Nanobody variants against a MoaF-like domain-containing protein

Target, a MoaF-like domain-containing protein: MSKSFPYANRKFKLQMDNGLEVTNAYSGDGKTLNIEFLNGALKGTAMSVPFTWKAVTDKHFLISWQETDKSTVVHCDNFADKKSYAYYTMMDGSFFVMEGVIEEMA

Starting nanobody, numbered sequentially: EVQLVESGGGLVQPGGSLTLSCAASGFSISGYVMAWYRQAPGKKRELVAGVWQDGSTSYMDSVKGRFTISRDNAKNSVYLQMNSLRAEDTAVYYCAAQRKYTVKIEYWGQGTLVTVSS

Folding the sequences together gives this model.
Amino acid sequence: MSKSFPYANRKFKLQMDNGLEVTNAYSGDGKTLNIEFLNGALKGTAMSVPFTWKAVTDKHFLISWQETDKSTVVHCDNFADKKSYAYYTMMDGSFFVMEGVIEEMA
Amino acid sequence: EVQLVESGGGLVQPGGSLTLSCAASGFSISGYVMAWYRQAPGKKRELVAGVWQDGSTSYMDSVKGRFTISRDNAKNSVYLQMNSLRAEDTAVYYCAAQRKYTVKIEYWGQGTLVTVSS
């Protein structure tokens, strides 16, 4: 946990298999994630969340956060191979599992 | 039985205002992103405004500054305040519910007609 987050100050587009498209932008200090919604009913909105991370391998990062409504999101992101896996639990017990493509934006 | 029931549509002159209401039954809106869509004759249904569970909002560009979406979880209801109405706002307006982190609408209302005409 004392290591710097390697993707600080970088921005990624995610396109998930349920059709969801977002951007994930990591702050320069590597502690905050800004998520902007590109489609669906939330299109054009963004949220900023503090996040935690762990490098599980040299390619695979666990990235997790809790949102204002206490929803919990865990990603396994492989930035090198451009693959993202997401596990999302809402406070009403709803559970969503999705995977998709993650690509760095210019 | 799950229902979203819109009300408040009608005939209004350009520059006028209307408030649309959407009452939900059979489920709690507190777990949903709520939205208003509209469909003009011959056009595809389009997103007008959305409101997150935490009250954060989004709007299509052409309605920003004129429309306000809100939710009242205690009343299980969603509202759309429409001000400075224009002929182009004429459409059937639909209330919709989706889960966060999906794009598929889980529940649709039946719609309420808004006509903006002199």
């Amino acid at each position: 946990m004392s290591k710097s987050f390697p993707y600080a100050n970088r921005k990624f587009k995610l396109q998930m298999d349920n059709g969801l498209e977002v951007t994930n932008a990591y702050s320069g200090d590597g502690k905050t994630l800004n998520i902007e919604f590109l489609n669906g009913a939330l299109k054009g909105t963004a949220m900023s969340v503090p996040f935690t991370w762990k490098a599980v391998t040299d390619k695979h990062f666990l990235i997790s956060w809790q949102e204002t409504d206490k929803s919990t999101v865990v990603h396994c992101d492989n930035f090198a191979d451009k693959k993202s896996y997401a596990y999302y639990t809402m406070m009403d017990g709803s559970f969503f599992v999705m995977e998709g493509v993650i690509e760095e934006m210019a | 039985e799950v229902q979203l029931v819109e009300s408040g549509g009608g005939l209004v002159q350009p520059g006028g205002s209307l408030t649309l209401s959407c009452a939900a039954s059979g489920f709690s809106i507190s777990g949903y992103v709520m939205a208003w869509y509209r469909q003009a004759p011959g056009k595809k249904r389009e997103l007008v405004a959305g409101v997150w569970q935490d009250g954060s909002t989004s709007y299509m560009d052409s309605v920003k500054g004129r429309f306000t979406i809100s939710r009242d979880n205690a009343k299980n209801s969603v509202y759309l305040q429409m001000n400075s109405l224009r002929a182009e706002d004429t459409a059937v307006y639909y209330c919709a519910a989706q889960r966060k982190y999906t794009v598929k609408i889980e529940y649709w209302g039946q719609g309420t007609l808004v006509t903006v005409s002199s």

All structures and effects described here were predicted, and none was measured.

Round 1. The mutation Q98T replaced a CDR3 glutamine that lay against target A41 and hydrogen-bonded to its backbone. In the model, Q98T appeared to leave binding no better or worse than in the starting design. Threonine only grazed A41, and binder T102 lost contact with target F96, suggesting that neither interaction was essential. The starting design remained the template, the best design so far.

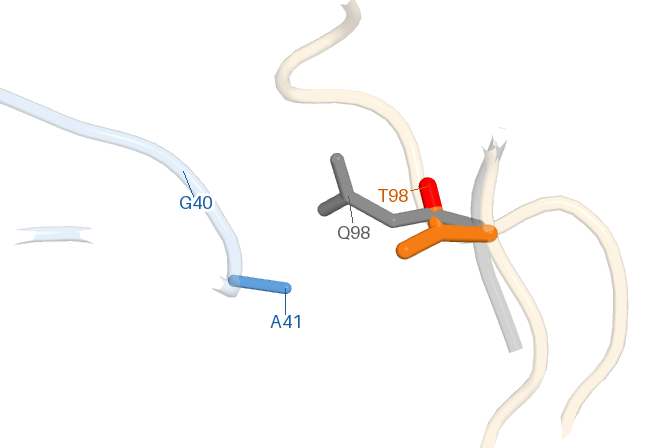
Q98T beside target G40 and A41, with the old side chain gray, the new one orange and target residues blue. Only one of the repeated predictions is pictured each time, with dashes for its possible hydrogen bonds; the text goes by what most predictions agree on, which may be fewer bonds.

Round 2. V103I enlarged a CDR3 valine resting on target G19, L20, N39 and G40. Its predicted effect on binding was neutral, and the template was kept. Isoleucine touched the same residues, so the extra methyl group apparently fitted without adding anything useful.

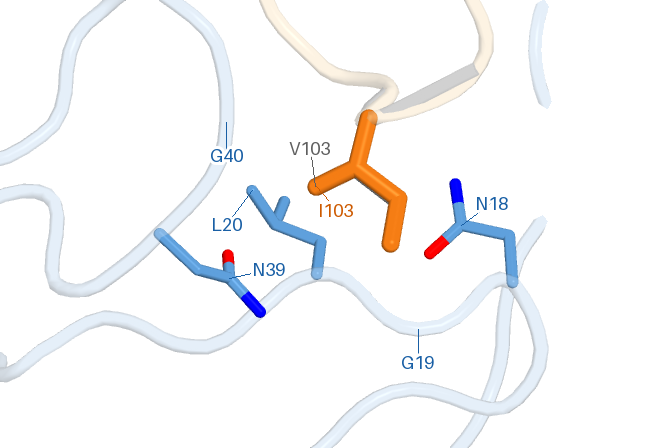
V103I among target N18, G19, L20, N39 and G40.

Round 3. R99H altered a CDR3 arginine that formed a salt bridge with target D92, hydrogen-bonded to S94 and contacted F96. The modelled interaction lost strength against the template. Histidine retained the S94 and F96 contacts and added target M90, but lacked the salt bridge, probably because it is shorter and mostly uncharged.

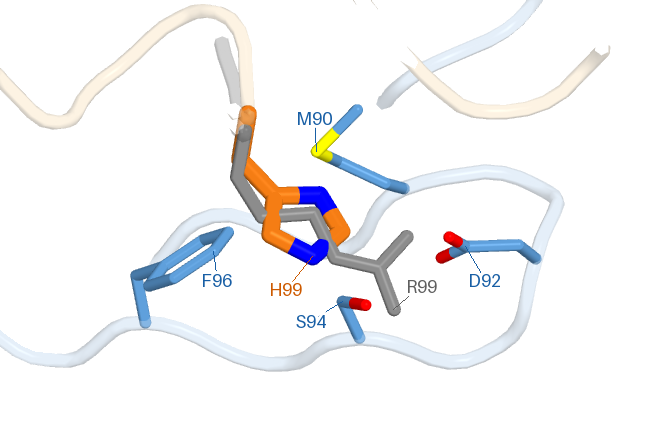
R99H with target M90, D92, S94 and F96.

Round 4. V103Q introduced a polar amide where the binder's valine met target G19, L20, N39 and G40. With the template as the baseline, V103Q lowered predicted affinity. No reliable bound structure emerged, so contacts could not explain the result, although glutamine may be a poor partner for nonpolar L20.

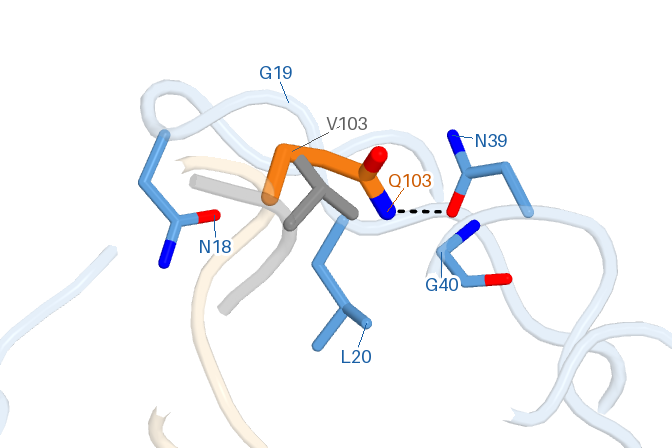
V103Q near target G19, L20, N39 and G40.

Round 5. R99G removed the binder side chain that engaged target D92, S94 and F96. The variant was predicted to bind far less strongly than the template. Its placement on the target was uncertain. Glycine offers neither charge nor side-chain packing and may also have loosened CDR3.

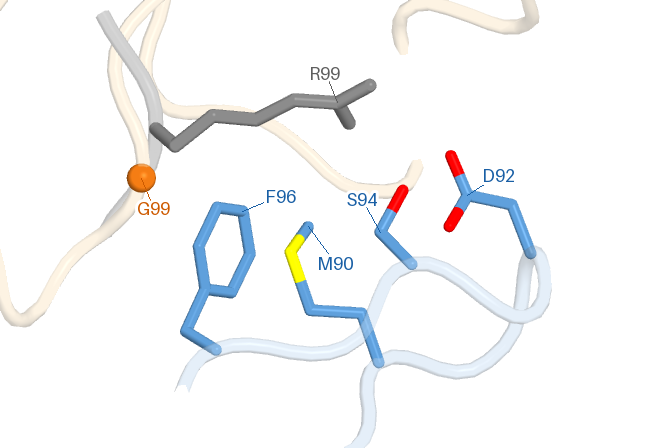
R99G beside target M90, D92, S94 and F96.

Round 6. V33L lengthened a CDR1 residue in contact with target L42. The computed consequence was weakened binding. Leucine reached both A41 and L42 of the target, but binder Q98 no longer packed against A41, and binder R99 lost its salt bridge to target D92. The added bulk may have displaced these CDR3 residues.

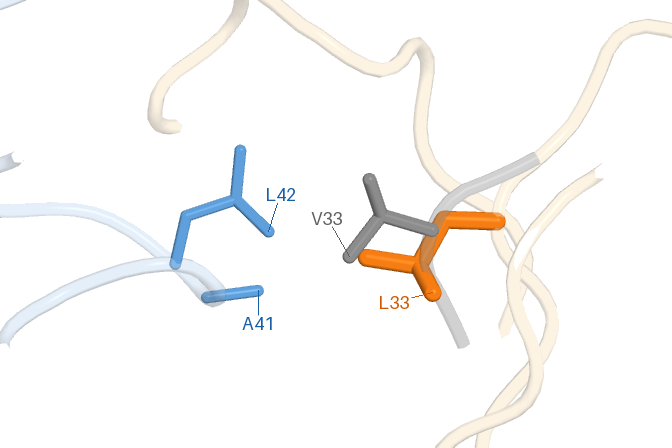
V33L next to target A41 and L42.

Round 7. G31F and W52L were made together. In CDR1, G31 scarcely reached target M90; in CDR2, W52 covered target F37, L42, T45 and M47 and hydrogen-bonded to T45. In the model, the pair appeared to improve binding, and the variant became the template. F31 lay against target M91 and D92, while L52 kept only the packing with L42 and T45. Binder K100 gained contact with target F37 and lost a salt bridge to D69. The new aromatic contact plausibly helped, but neither mutation was tested alone.

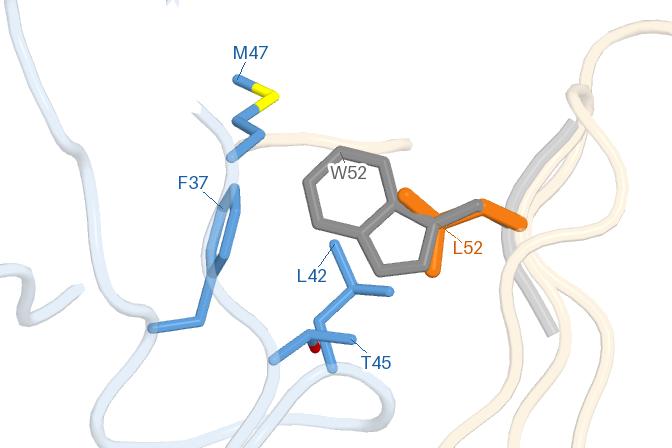
W52L with target F37, L42, T45 and M47.

Round 8. L52M exchanged the new CDR2 leucine, which touched target L42 and T45, for an unbranched side chain. The predicted interaction gained strength over the template, and M52 was carried forward. Its partners were unchanged, so the contacts alone did not explain the gain; flexible methionine may have fitted the surface more closely.

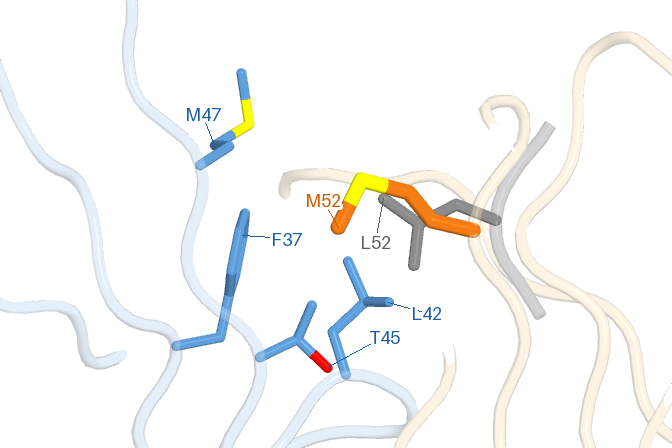
L52M among target F37, L42, T45 and M47.

Round 9. T102G removed a CDR3 side chain that leaned on target F96. Relative to the template, the mutation lowered computed affinity. Glycine barely reached target N18 and F96, and binder V103 lost target N39 and G40. Binder K100 regained its salt bridge to target D69 and traded M47 for M90, which binder Y101 also touched. Threonine may therefore have helped hold the loop's shape.

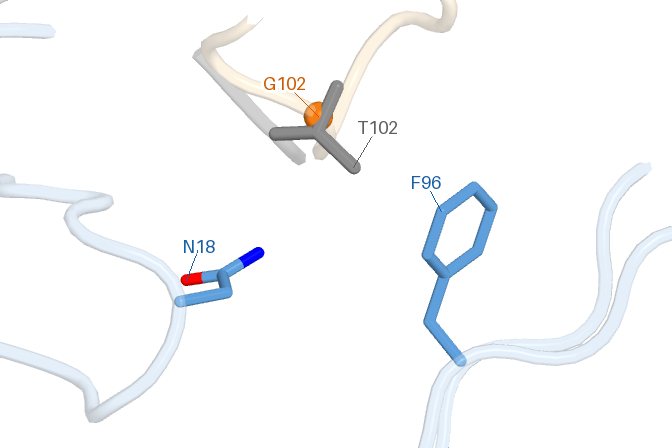
T102G near target N18 and F96.

Round 10. T57A trimmed a CDR2 threonine that only brushed target T45. The variant seemed, in the prediction, to bind more strongly than the template and replaced it. Alanine was equally peripheral, while binder F31 gained target M90 and binder K100 lost target L42. No direct contact explained the improvement, which may have reflected a small shift in how the binder sat.

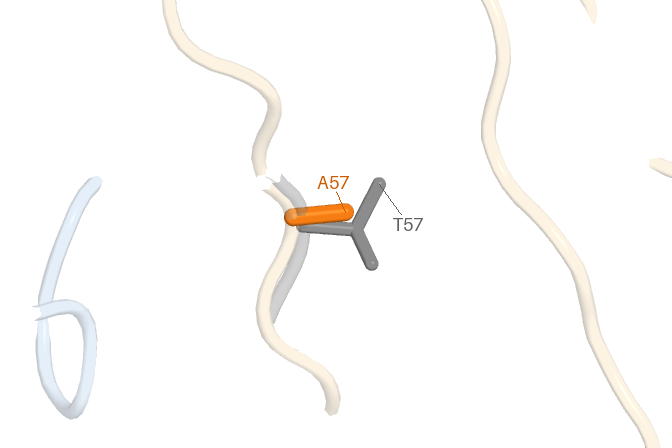
T57A, with no target residue close enough to be drawn.

Round 11. Y101V replaced a CDR3 tyrosine that contacted target L20, F37, E67, V73 and Y88 and hydrogen-bonded to E67 and, through its own backbone, N18. The predicted consequence was preserved binding, and the template retained Y101. Valine kept the backbone bond and met target Y88, F96 and M98. Binder K100 gained a salt bridge to target D69 and a hydrogen bond to Y88. These gains possibly offset the missing ring and the packing lost elsewhere on target M47 and M90.

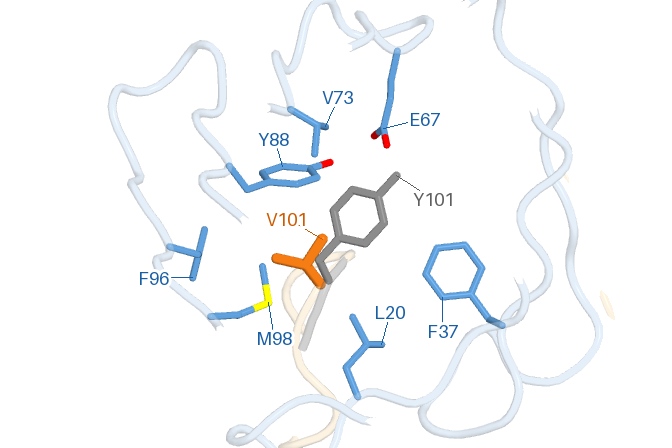
Y101V among target L20, F37, E67, V73, Y88, F96 and M98.

Round 12. M52L restored leucine where the binder's methionine now touched target L42, T45 and M47. In the model, this appeared to leave the binder worse at binding. Leucine missed M47, while binder F31 and Y101 lost target M90 and V73, respectively. The result agreed with round 8 and suggested that methionine's reach suited this patch.

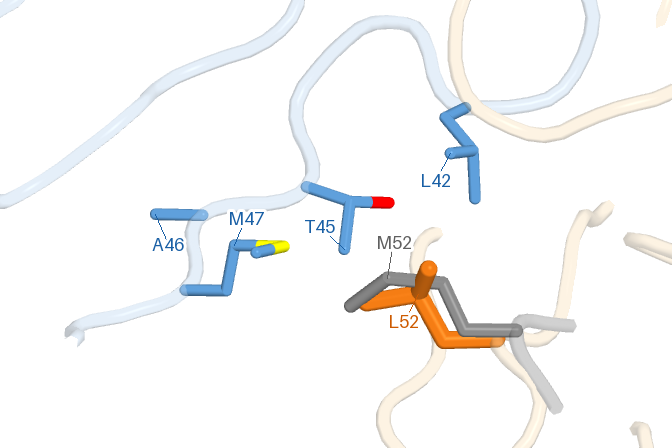
M52L beside target L42, T45, A46 and M47.

Round 13. Q53Y placed an aromatic ring at a CDR2 position that made only marginal contact with target D69, Y88 and M90. Its computed effect on binding was detrimental. Tyrosine settled against D69 and M90, and binder K100 gained contacts, but binder F31 and R99 both lost M90, and binder M52 lost target M47. The ring may have competed for a surface that was already well covered.

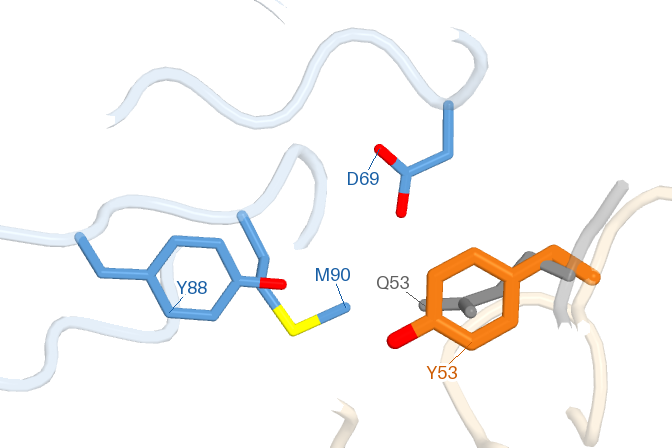
Q53Y with target D69, Y88 and M90.

Round 14. R99L substituted a nonpolar residue for the binder arginine that lay across target M90 and F96 and bonded to D92 and S94. The modelled interaction lost a great deal of strength against the template. Leucine preserved the packing but made neither the salt bridge nor the hydrogen bond, and binder F31 lost M90. Hydrophobic contact alone was apparently insufficient here.

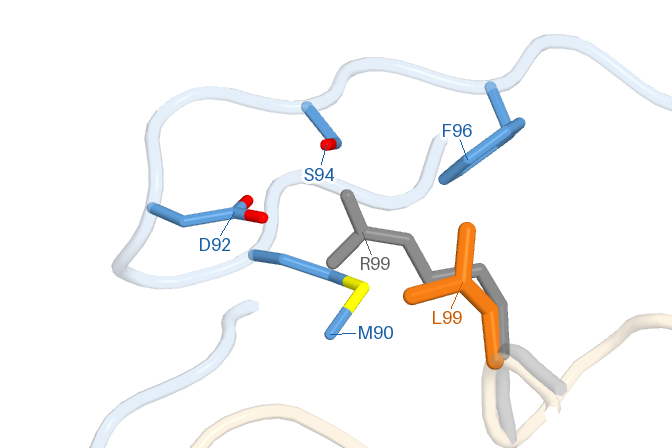
R99L near target M90, D92, S94 and F96.

Round 15. S58N and Q98D were combined. In CDR2, S58 hydrogen-bonded to target T45 and the K43 backbone, while binder Q98 bonded to the target A41 backbone. With the template as the baseline, the pair lowered predicted affinity. N58 kept serine's hydrogen bonds, added one to the A41 backbone and touched target L42, whereas D98 made no lasting contact. Binder F31 and M52 lost target M90 and M47, respectively. Since threonine had been tolerated at position 98, an unpaired charge was a possible cause, but the two mutations were not separated.

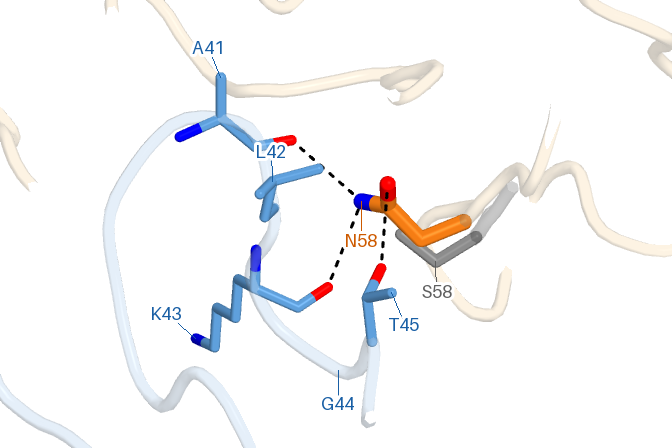
S58N alongside target A41, L42, K43, G44 and T45.

Round 16. R99H was repeated on the current template, whose arginine engaged target M90, D92, S94 and F96. The variant was predicted to bind far less strongly than the template. Histidine again kept the packing and the S94 bond without the D92 salt bridge. Binder F31 and M52 also lost target M90 and M47, respectively, which may explain why the penalty exceeded that in round 3.

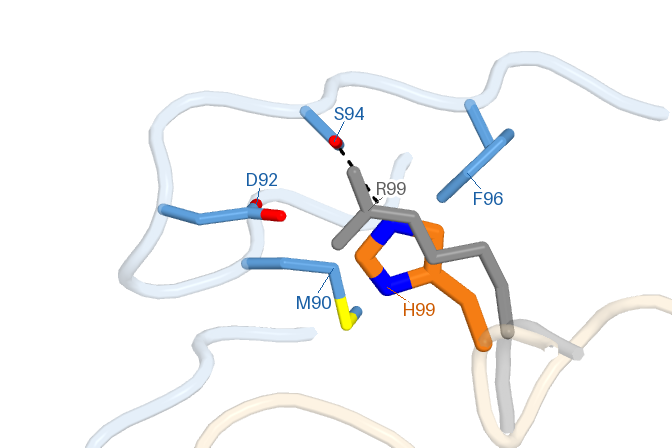
R99H among target M90, D92, S94 and F96.

Round 17. F31K put a positive charge in place of the CDR1 ring that covered target M90, M91 and D92. The computed consequence was weakened binding. Lysine touched only D92, without forming a salt bridge, and binder M52, R99 and K100 each lost some packing, although K100 paired with target D69. The two target methionines probably favored a broad nonpolar partner.

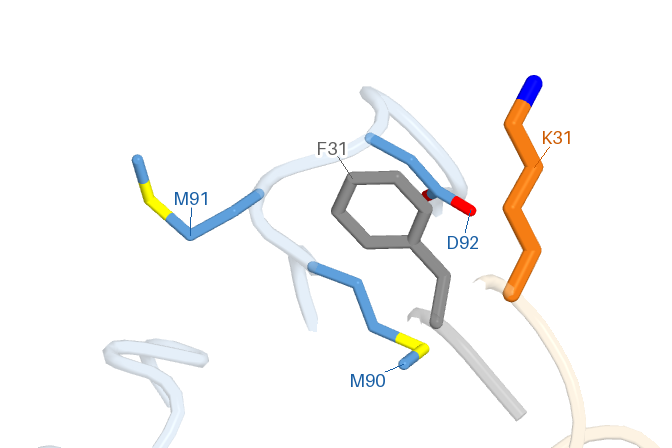
F31K next to target M90, M91 and D92.

Round 18. V103K introduced a long, charged side chain where the binder's valine sat on target G19, L20, N39 and G40. In the model, V103K appeared to leave binding worse than in the template. Lysine retained only G19 and N39. Together with the isoleucine and glutamine variants, this suggested a preference for a branched hydrophobic residue.

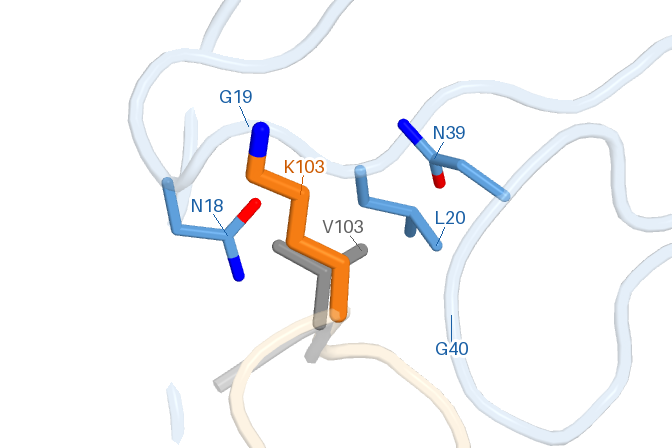
V103K with target N18, G19, L20, N39 and G40.

The best design overall carried G31F, W52M and T57A. It was predicted to bind far better than the starting design, and its interface was modelled with confidence.

Final sequence: EVQLVESGGGLVQPGGSLTLSCAASGFSISFYVMAWYRQAPGKKRELVAGVMQDGSASYMDSVKGRFTISRDNAKNSVYLQMNSLRAEDTAVYYCAAQRKYTVKIEYWGQGTLVTVSS

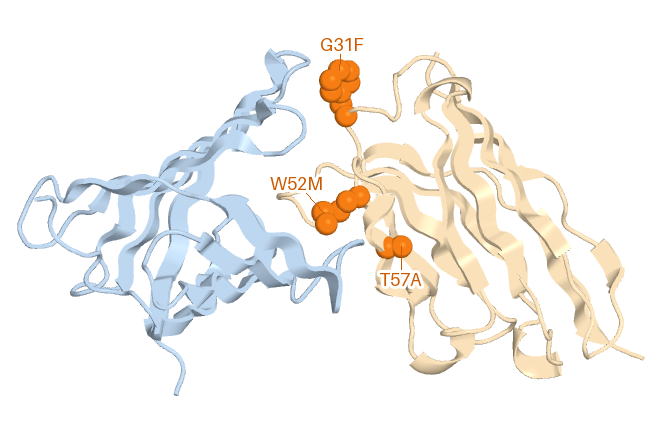
The whole final complex, with the target pale blue, the binder pale orange and side chains that differ from the start as orange spheres.

The predictions favored an interface centered on CDR3, with hydrophobic support from CDR1 and CDR2. The clearest preference was for arginine at binder position 99, paired with target D92 and S94; every replacement weakened predicted binding. Also favored were binder F31 over target M90 and M91, flexible M52 against target L42, T45 and M47, and valine or isoleucine at position 103 beside target L20. In the binder, valine outperformed leucine at 33, alanine outperformed threonine at 57, and threonine outperformed glycine at 102.

Binder position 98 tolerated threonine, and 101 tolerated valine with its backbone bond to target N18 intact. Binder L47, S58 and K100 also contacted the target, the last through a salt bridge to E67, but none was varied alone. The predictions argued against removing the charge at binder position 99, adding bulk at 33 or 53, placing glycine at 99 or 102, and putting long polar or charged side chains at 31 or 103.